The starting design is a 65-residue minibinder whose two helices lie against a largely helical surface of a bacterial mobilisation domain-containing protein from Vibrio scophthalmi.

Target sequence: MAKTHVIRARIEEDIYKHLEQEKKAKGYPDLSKLLRAKLENEVRDERVFSEFRSDILHYKNDMAKIGNNLNQIAHSLHLFLPVEEERLMKELVNINKIMVHLNLSLSEALIRVDTTRG

Starting design: MTKEERKELAKELLEASMEFQKRFIDVHDALKDISNTEPIDKAYKKLRKADKARIKVVEKVDAAQ

A model of the two together, with the target as the first chain:
């Protein structure tokens, strides 16, 4: 049995009437099934948005670290000190691969949020 | 490719990379209010433009290697 918990609450009359109207309009056989659907959707939506916010924060933090690396490379290219152009180019190429990955990850996260919202 | 040409190509890739990084951060900042779509759309348009410019430079780098 997947359903092992019962929750009870008293609700005001206007809320009850609204739920009965929604049950009828959406074709639910009883309020228990309507309320379960509402709770499941709310928990799923909350989890999706929480994961989205966590993901975009991680992508932002990684991109900020990339910004620091880019600034260091910019400094190296502008100094009179010996500069290993091949090494710096290699670093820039690697940074670009990571930036592509982060950009794709952001796009995928946005698609998942848009799909959930409908 | 000469040392000077390689340095100039590295500068070009650096500048495109910095512009892309800035626009990516701008999109993240706009997403703080995900329901306000106009700032998000504006930021994302700029990110796509920076991405296209960066890709052209990456293609030059790949061809030079």
């Amino acid at each position: 049995m997947a359903k092992t918990h019962v929750i009870r609450a008293r609700i005001e009359e206007d809320i009850y009437k609204h739920l009965e109207q929604e049950k009828k309009a959406k074709g639910y056989p009883d309020l228990s099934k309507l309320l379960r659907a509402k709770l499941e959707n709310e928990v799923r939506d909350e989890r999706v948005f929480s994961e989205f916010r966590s993901d975009i924060l991680h992508y932002k933090n990684d991109m900020a670290k990339i910004g620091n690396n880019l600034n260091q490379i910019a400094h190296s290219l502008h100094l009179f000190l010996p500069v290993e152009e091949e090494r710096l180019m290699k670093e820039l190429v690697n940074i670009n691969k990571i930036m592509v990955h982060l950009n794709l990850s952001l796009s995928e996260a946005l698609i998942r949020v848009d799909t959930t919202r409908g | 490719m000469t040392k000077e040409e390689r340095k100039e190509l590295a500068k070009e890739l650096l500048e495109a990379s910095m512009e892309f990084q800035k626009r990516f951060i701008d999109v993240h900042d706009a997403l703080k209010d995900i329901s306000n779509t106009e700032p998000i759309d504006k930021a994302y348009k700029k990110l796509r433009k920076a991405d296209k410019a960066r890709i052209k430079v990456v293609e030059k780098v790949d061809a030079a290697q």

The binder's first helix supplies most of the interface, laying Leu13, Leu14, Phe20, Phe24 and Leu31 along a mainly hydrophobic stretch of the target. From the second helix, Tyr44 and Arg54 form hydrogen bonds with target Ser107 and Asn96, respectively. All structures and changes in binding described here come from computation, not experiment. Each design is compared with the parent sequence, the best one found up to that point.

## Design 1: F24E and R54Y

Together, F24E and R54Y are predicted to impair binding severely, and no reliable pose emerges. In the parent, Phe24 sits among target Tyr59, Met63, Leu102 and Leu106. Burying a carboxylate there is probably costly, although losing the Arg54 hydrogen bond may also contribute.

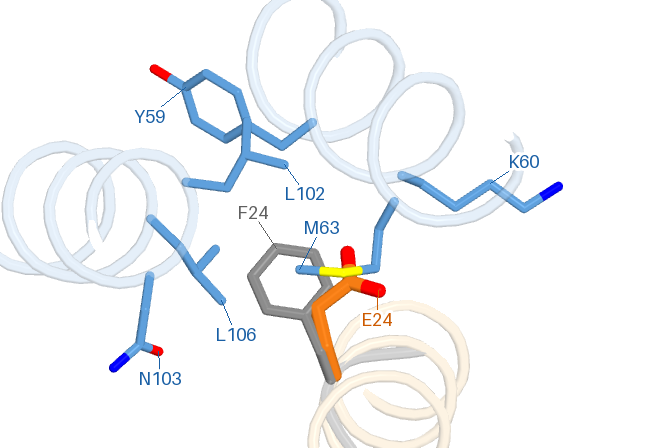
F24E overlaid on the parent pose, with the old side chain gray, the new one orange and target residues, including Met63 and Leu106, blue. Dashes in these pictures mark polar contacts in a single prediction; the text counts only contacts that most of the models share.

## Design 2: F24Y

F24Y is predicted to improve binding and is carried forward. The ring stays against target Tyr59, Met63, Leu102 and Leu106, and the tyrosine adds a hydrogen bond to the Leu102 backbone. The gain plausibly comes from adding a polar anchor while preserving aromatic packing. Elsewhere, binder Asp29 gains a salt bridge to target Lys60.

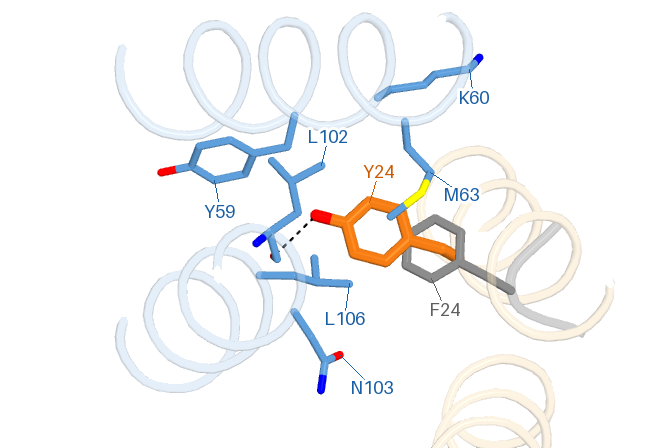
F24Y among target Tyr59, Met63, Leu102 and Leu106.

## Design 3: K3D and K7W

With K3D and K7W, the design is predicted to bind much worse. Asp3 gives up the contacts Lys3 made with target Pro82 and Glu85, while position 7 trades target Phe80 for Leu77, Glu85 and Leu88. Repulsion between Asp3 and that glutamate, or the bulk of tryptophan, could be responsible.

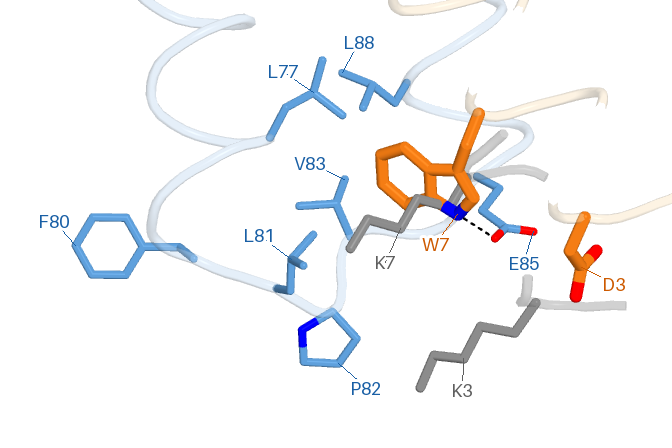
K3D and K7W near target Leu77, Phe80, Pro82 and Glu85.

## Design 4: S17T and V58T

S17T with V58T is predicted to impair binding greatly. Thr17 keeps the serine's contacts with target Leu70 and Met99 and its hydrogen bond to Asn96, but Thr58 only grazes that asparagine, on which valine rested. The binder shifts, suggesting that this region is sensitive to small changes in shape or polarity.

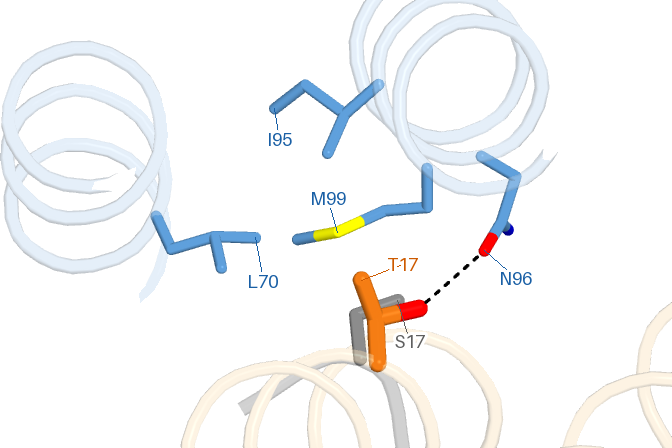
S17T beside target Leu70, Asn96 and Met99.

## Design 5: L31Q and D33T

The design carrying L31Q and D33T is predicted to bind worse. Leu31 lies against target Phe52, Ile56 and Leu110, whereas Gln31 meets Val83 and Leu88 in a different pose. Position 33 has no stable contact in either design, so the loss of the hydrophobic leucine is the likelier cause.

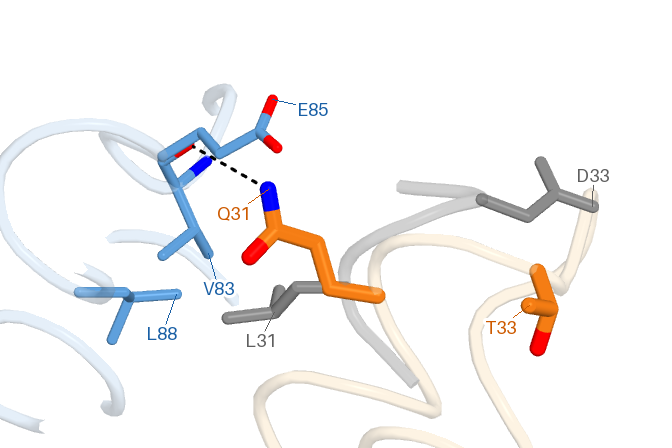
L31Q and D33T with target Val83, Glu85 and Leu88, the parent overlaid on the new pose.

## Design 6: R54N

On its own, R54N is predicted to impair binding sharply. The hydrogen bond to target Asn96 disappears, the pose shifts, and binder Asp51 loses its bond to target Asn103. Asparagine is probably too short to reach the target from this part of the second helix.

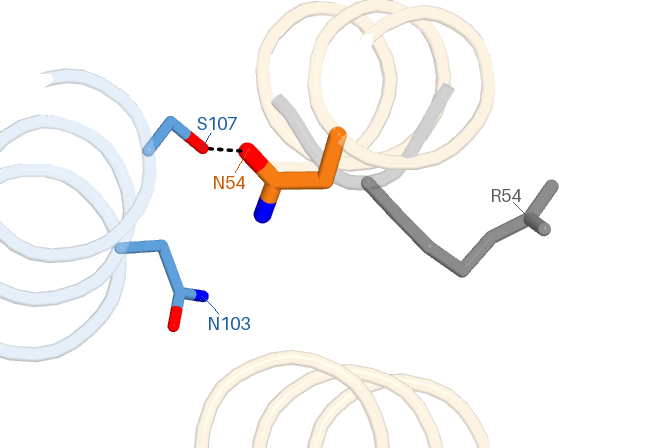
R54N with target Asn103 and Ser107, the parent overlaid on the new pose.

## Design 7: Y24Q and I25E

Combining Y24Q and I25E gives a design predicted to bind far worse. Tyr24 and Ile25 both touched target Met63; in the new arrangement, Gln24 bonds to the backbone of target Leu92 and Glu25 merely brushes Asn96. Polar side chains seem unable to replace the packing that held the helix in place.

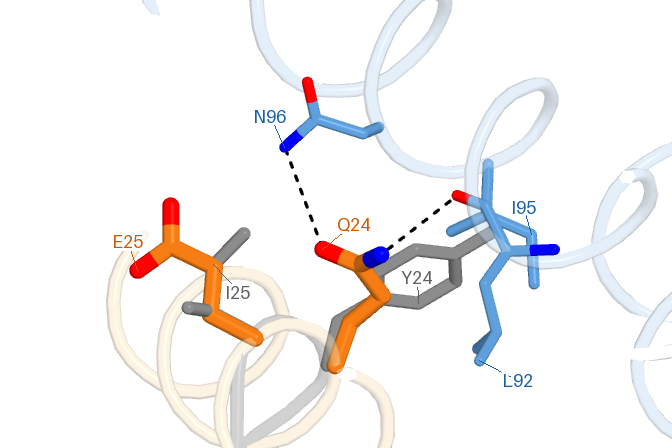
Y24Q and I25E with target Leu92, Ile95 and Asn96, the parent overlaid on the new pose.

## Design 8: K32E and R48Q

K32E and R48Q are predicted to improve binding, and both enter the parent sequence. Binder Lys32 stood close to the likewise positive Lys60 of the target. Glu32 makes only light contact with target Arg53 and Lys60, so relief of repulsion is a reasonable explanation. Position 48 has no persistent contact before or after, and its share is unknown.

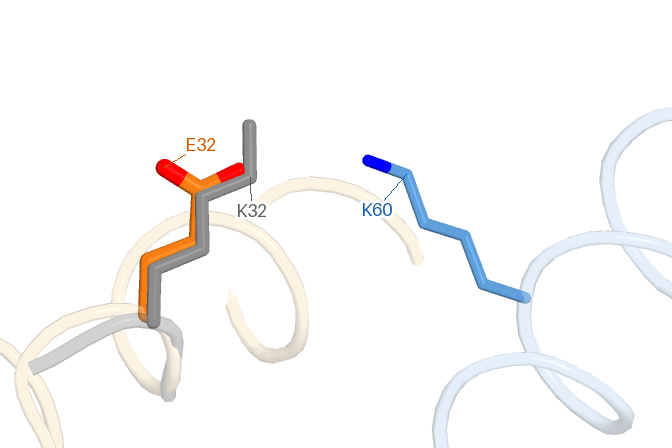
K32E beside target Lys60.

## Design 9: K7N and R54Y

Pairing K7N with R54Y is predicted to impair binding severely, leaving the binder without a dependable placement. Lys7 had bonded to the backbone of target Leu77 and touched Phe80, while Arg54 bonded to target Asn96. Losing either long side chain could matter.

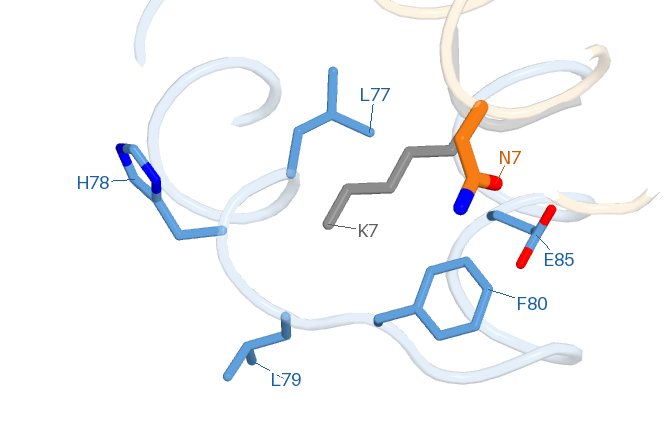
K7N overlaid on the parent pose, near target Leu77 and Phe80.

## Design 10: L13P

The L13P design is predicted to bind worse. Leu13 rested on target Leu92, but the binder now sits differently, with Pro13 against target Phe52 and Ile56. Proline lacks the backbone amide hydrogen that a helix uses, so it may distort the first helix as well as remove leucine's packing.

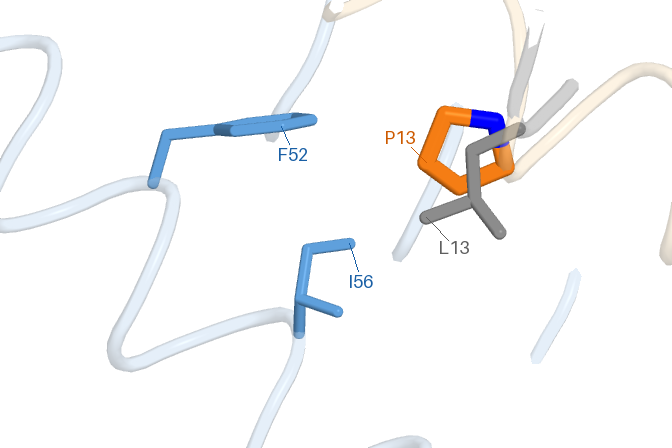
L13P with target Phe52 and Ile56, the parent overlaid on the new pose.

## Design 11: L13Q and F20W

With L13Q and F20W, the design is predicted to bind much worse, and its pose is uncertain. Glutamine puts a polar group where Leu13 met target Leu92. Tryptophan may also be too large for the space Phe20 fills between target Met63, Met99 and Asn103.

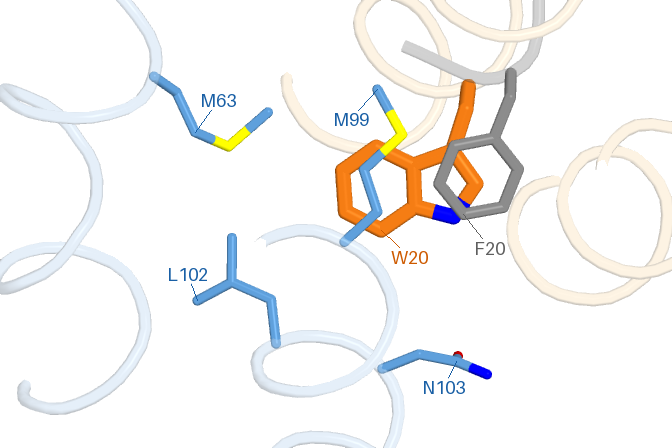
F20W among target Met63, Met99, Leu102 and Asn103.

## Design 12: Y24Q

Y24Q alone is predicted to impair binding greatly, and no pose can be assigned with confidence. Glutamine can form hydrogen bonds, but it lacks the ring that lay against target Tyr59, Met63, Leu102 and Leu106. The tyrosine's value therefore appears to depend on aromatic packing.

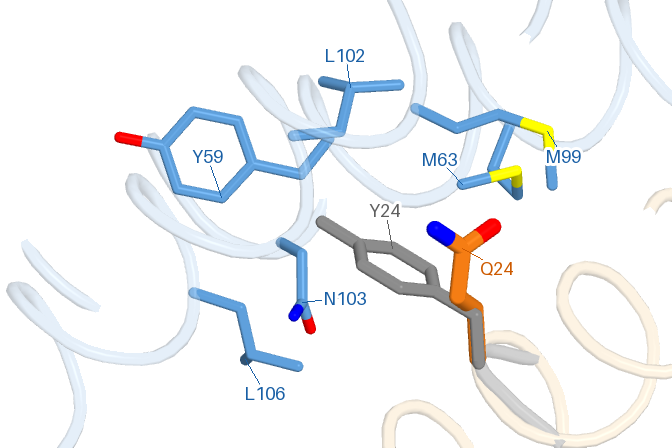
Y24Q overlaid on the parent pose, among target Tyr59, Met63, Leu102 and Leu106.

## Design 13: M18S and H28F

M18S and H28F together are predicted to improve binding, and both are kept. Phe28 forgoes the histidine's hydrogen bond to the backbone of target Ile56, but still lies against Ile56, Tyr59 and Lys60 and now reaches Leu106. This broader hydrophobic contact may outweigh Ser18's weaker contact with target Leu70 and the loss of the binder's Asp29 salt bridge, though neither mutation is tested alone.

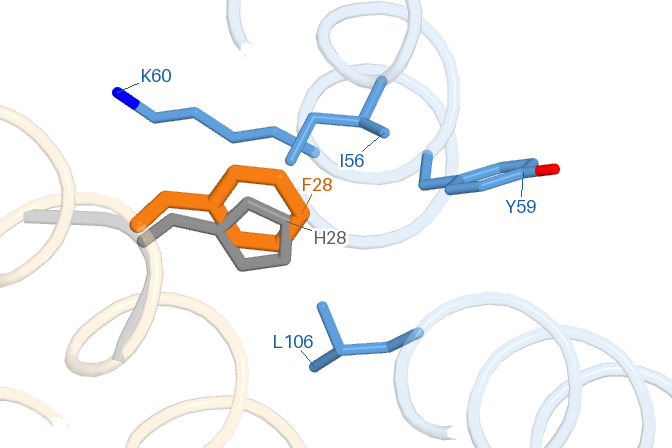
H28F among target Ile56, Tyr59, Lys60 and Leu106.

## Design 14: L13Q and L31R

The design with L13Q and L31R is predicted to bind far worse and has no well-defined pose. Leu13 covered target Leu92, and Leu31 covered target Phe52 and Leu110. An amide and a positive charge are probably poor partners for these nonpolar patches.

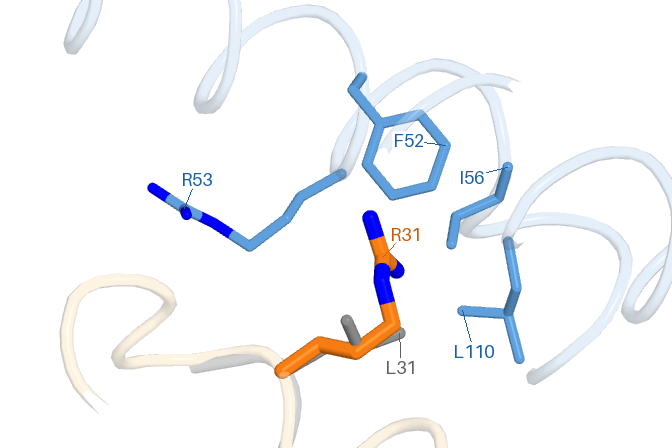
L31R overlaid on the parent pose, near target Phe52, Arg53 and Leu110.

## Design 15: A10L and Y24A

A10L with Y24A is predicted to impair binding heavily, and the binder cannot be placed reliably. Alanine at position 24 removes both the ring and its bond to target Leu102. Ala10 only skimmed target Met89 and Leu92, and whether leucine fits there remains unresolved.

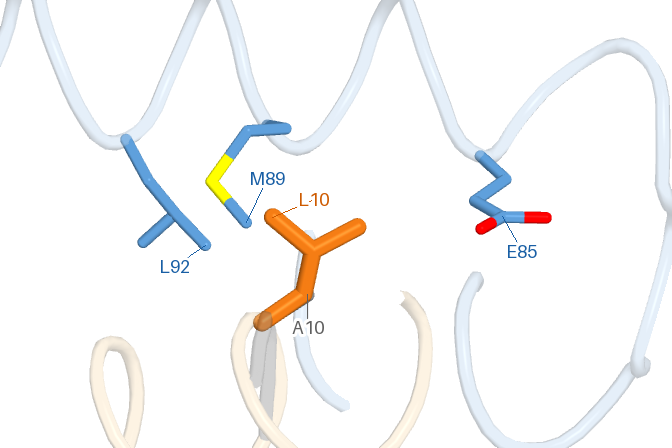
A10L overlaid on the parent pose, near target Glu85, Met89 and Leu92.

## Design 16: L47F

With L47F, the design is predicted to bind much worse. Phe47 presses on target Asn103 and Leu106, which leucine hardly reached, but binder Tyr44 and Asp51 lose their hydrogen bonds to target Ser107 and Asn103. Despite new contacts elsewhere, the larger ring may disturb the seating of the second helix.

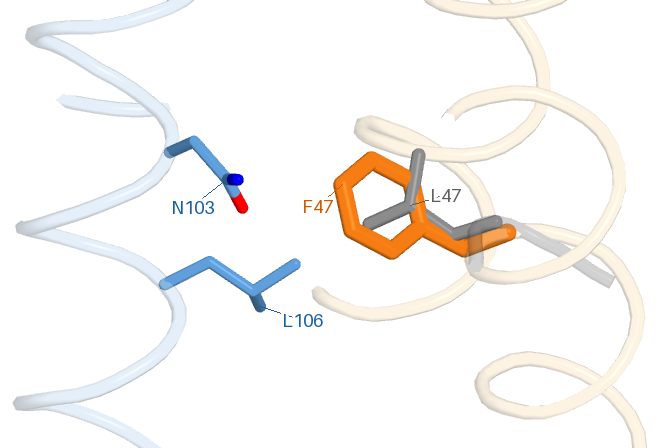
L47F beside target Asn103 and Leu106.

## The final design and the target's preferences

Design 13 is the best overall. It carries M18S, F24Y, H28F, K32E and R48Q, and is predicted to bind far better than the starting design, with a confidently modelled interface.

Final sequence: MTKEERKELAKELLEASSEFQKRYIDVFDALEDISNTEPIDKAYKKLQKADKARIKVVEKVDAAQ

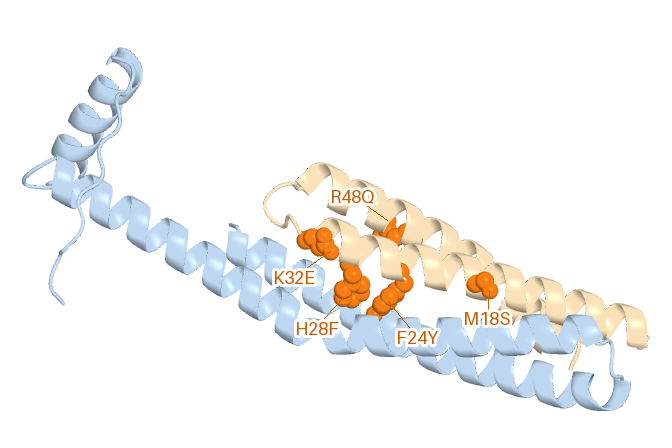
The final complex, with the target pale blue, the binder pale orange and side chains that differ from the start as orange spheres.

The predictions favor a continuous hydrophobic face on the binder's first helix, with leucines at 13, 14 and 31 flanking aromatic rings at 20, 24 and 28. The evidence is strongest at position 24, where tyrosine both fills a nonpolar site and bonds to the backbone of target Leu102. Phenylalanine at 28 and an acidic residue at 32, near target Lys60, also appear favorable, although each arrives with another mutation.

Around this core, the predictions favor keeping the hydrogen bonds from binder Ser17 and the long Arg54 to target Asn96, from Asp51 to target Asn103, and from Tyr44 to target Ser107. They disfavor removing the ring at 24, shortening Arg54, placing proline at 13 and enlarging Leu47 to phenylalanine. Paired mutations further suggest avoiding polar or charged replacements for Leu13 and Leu31.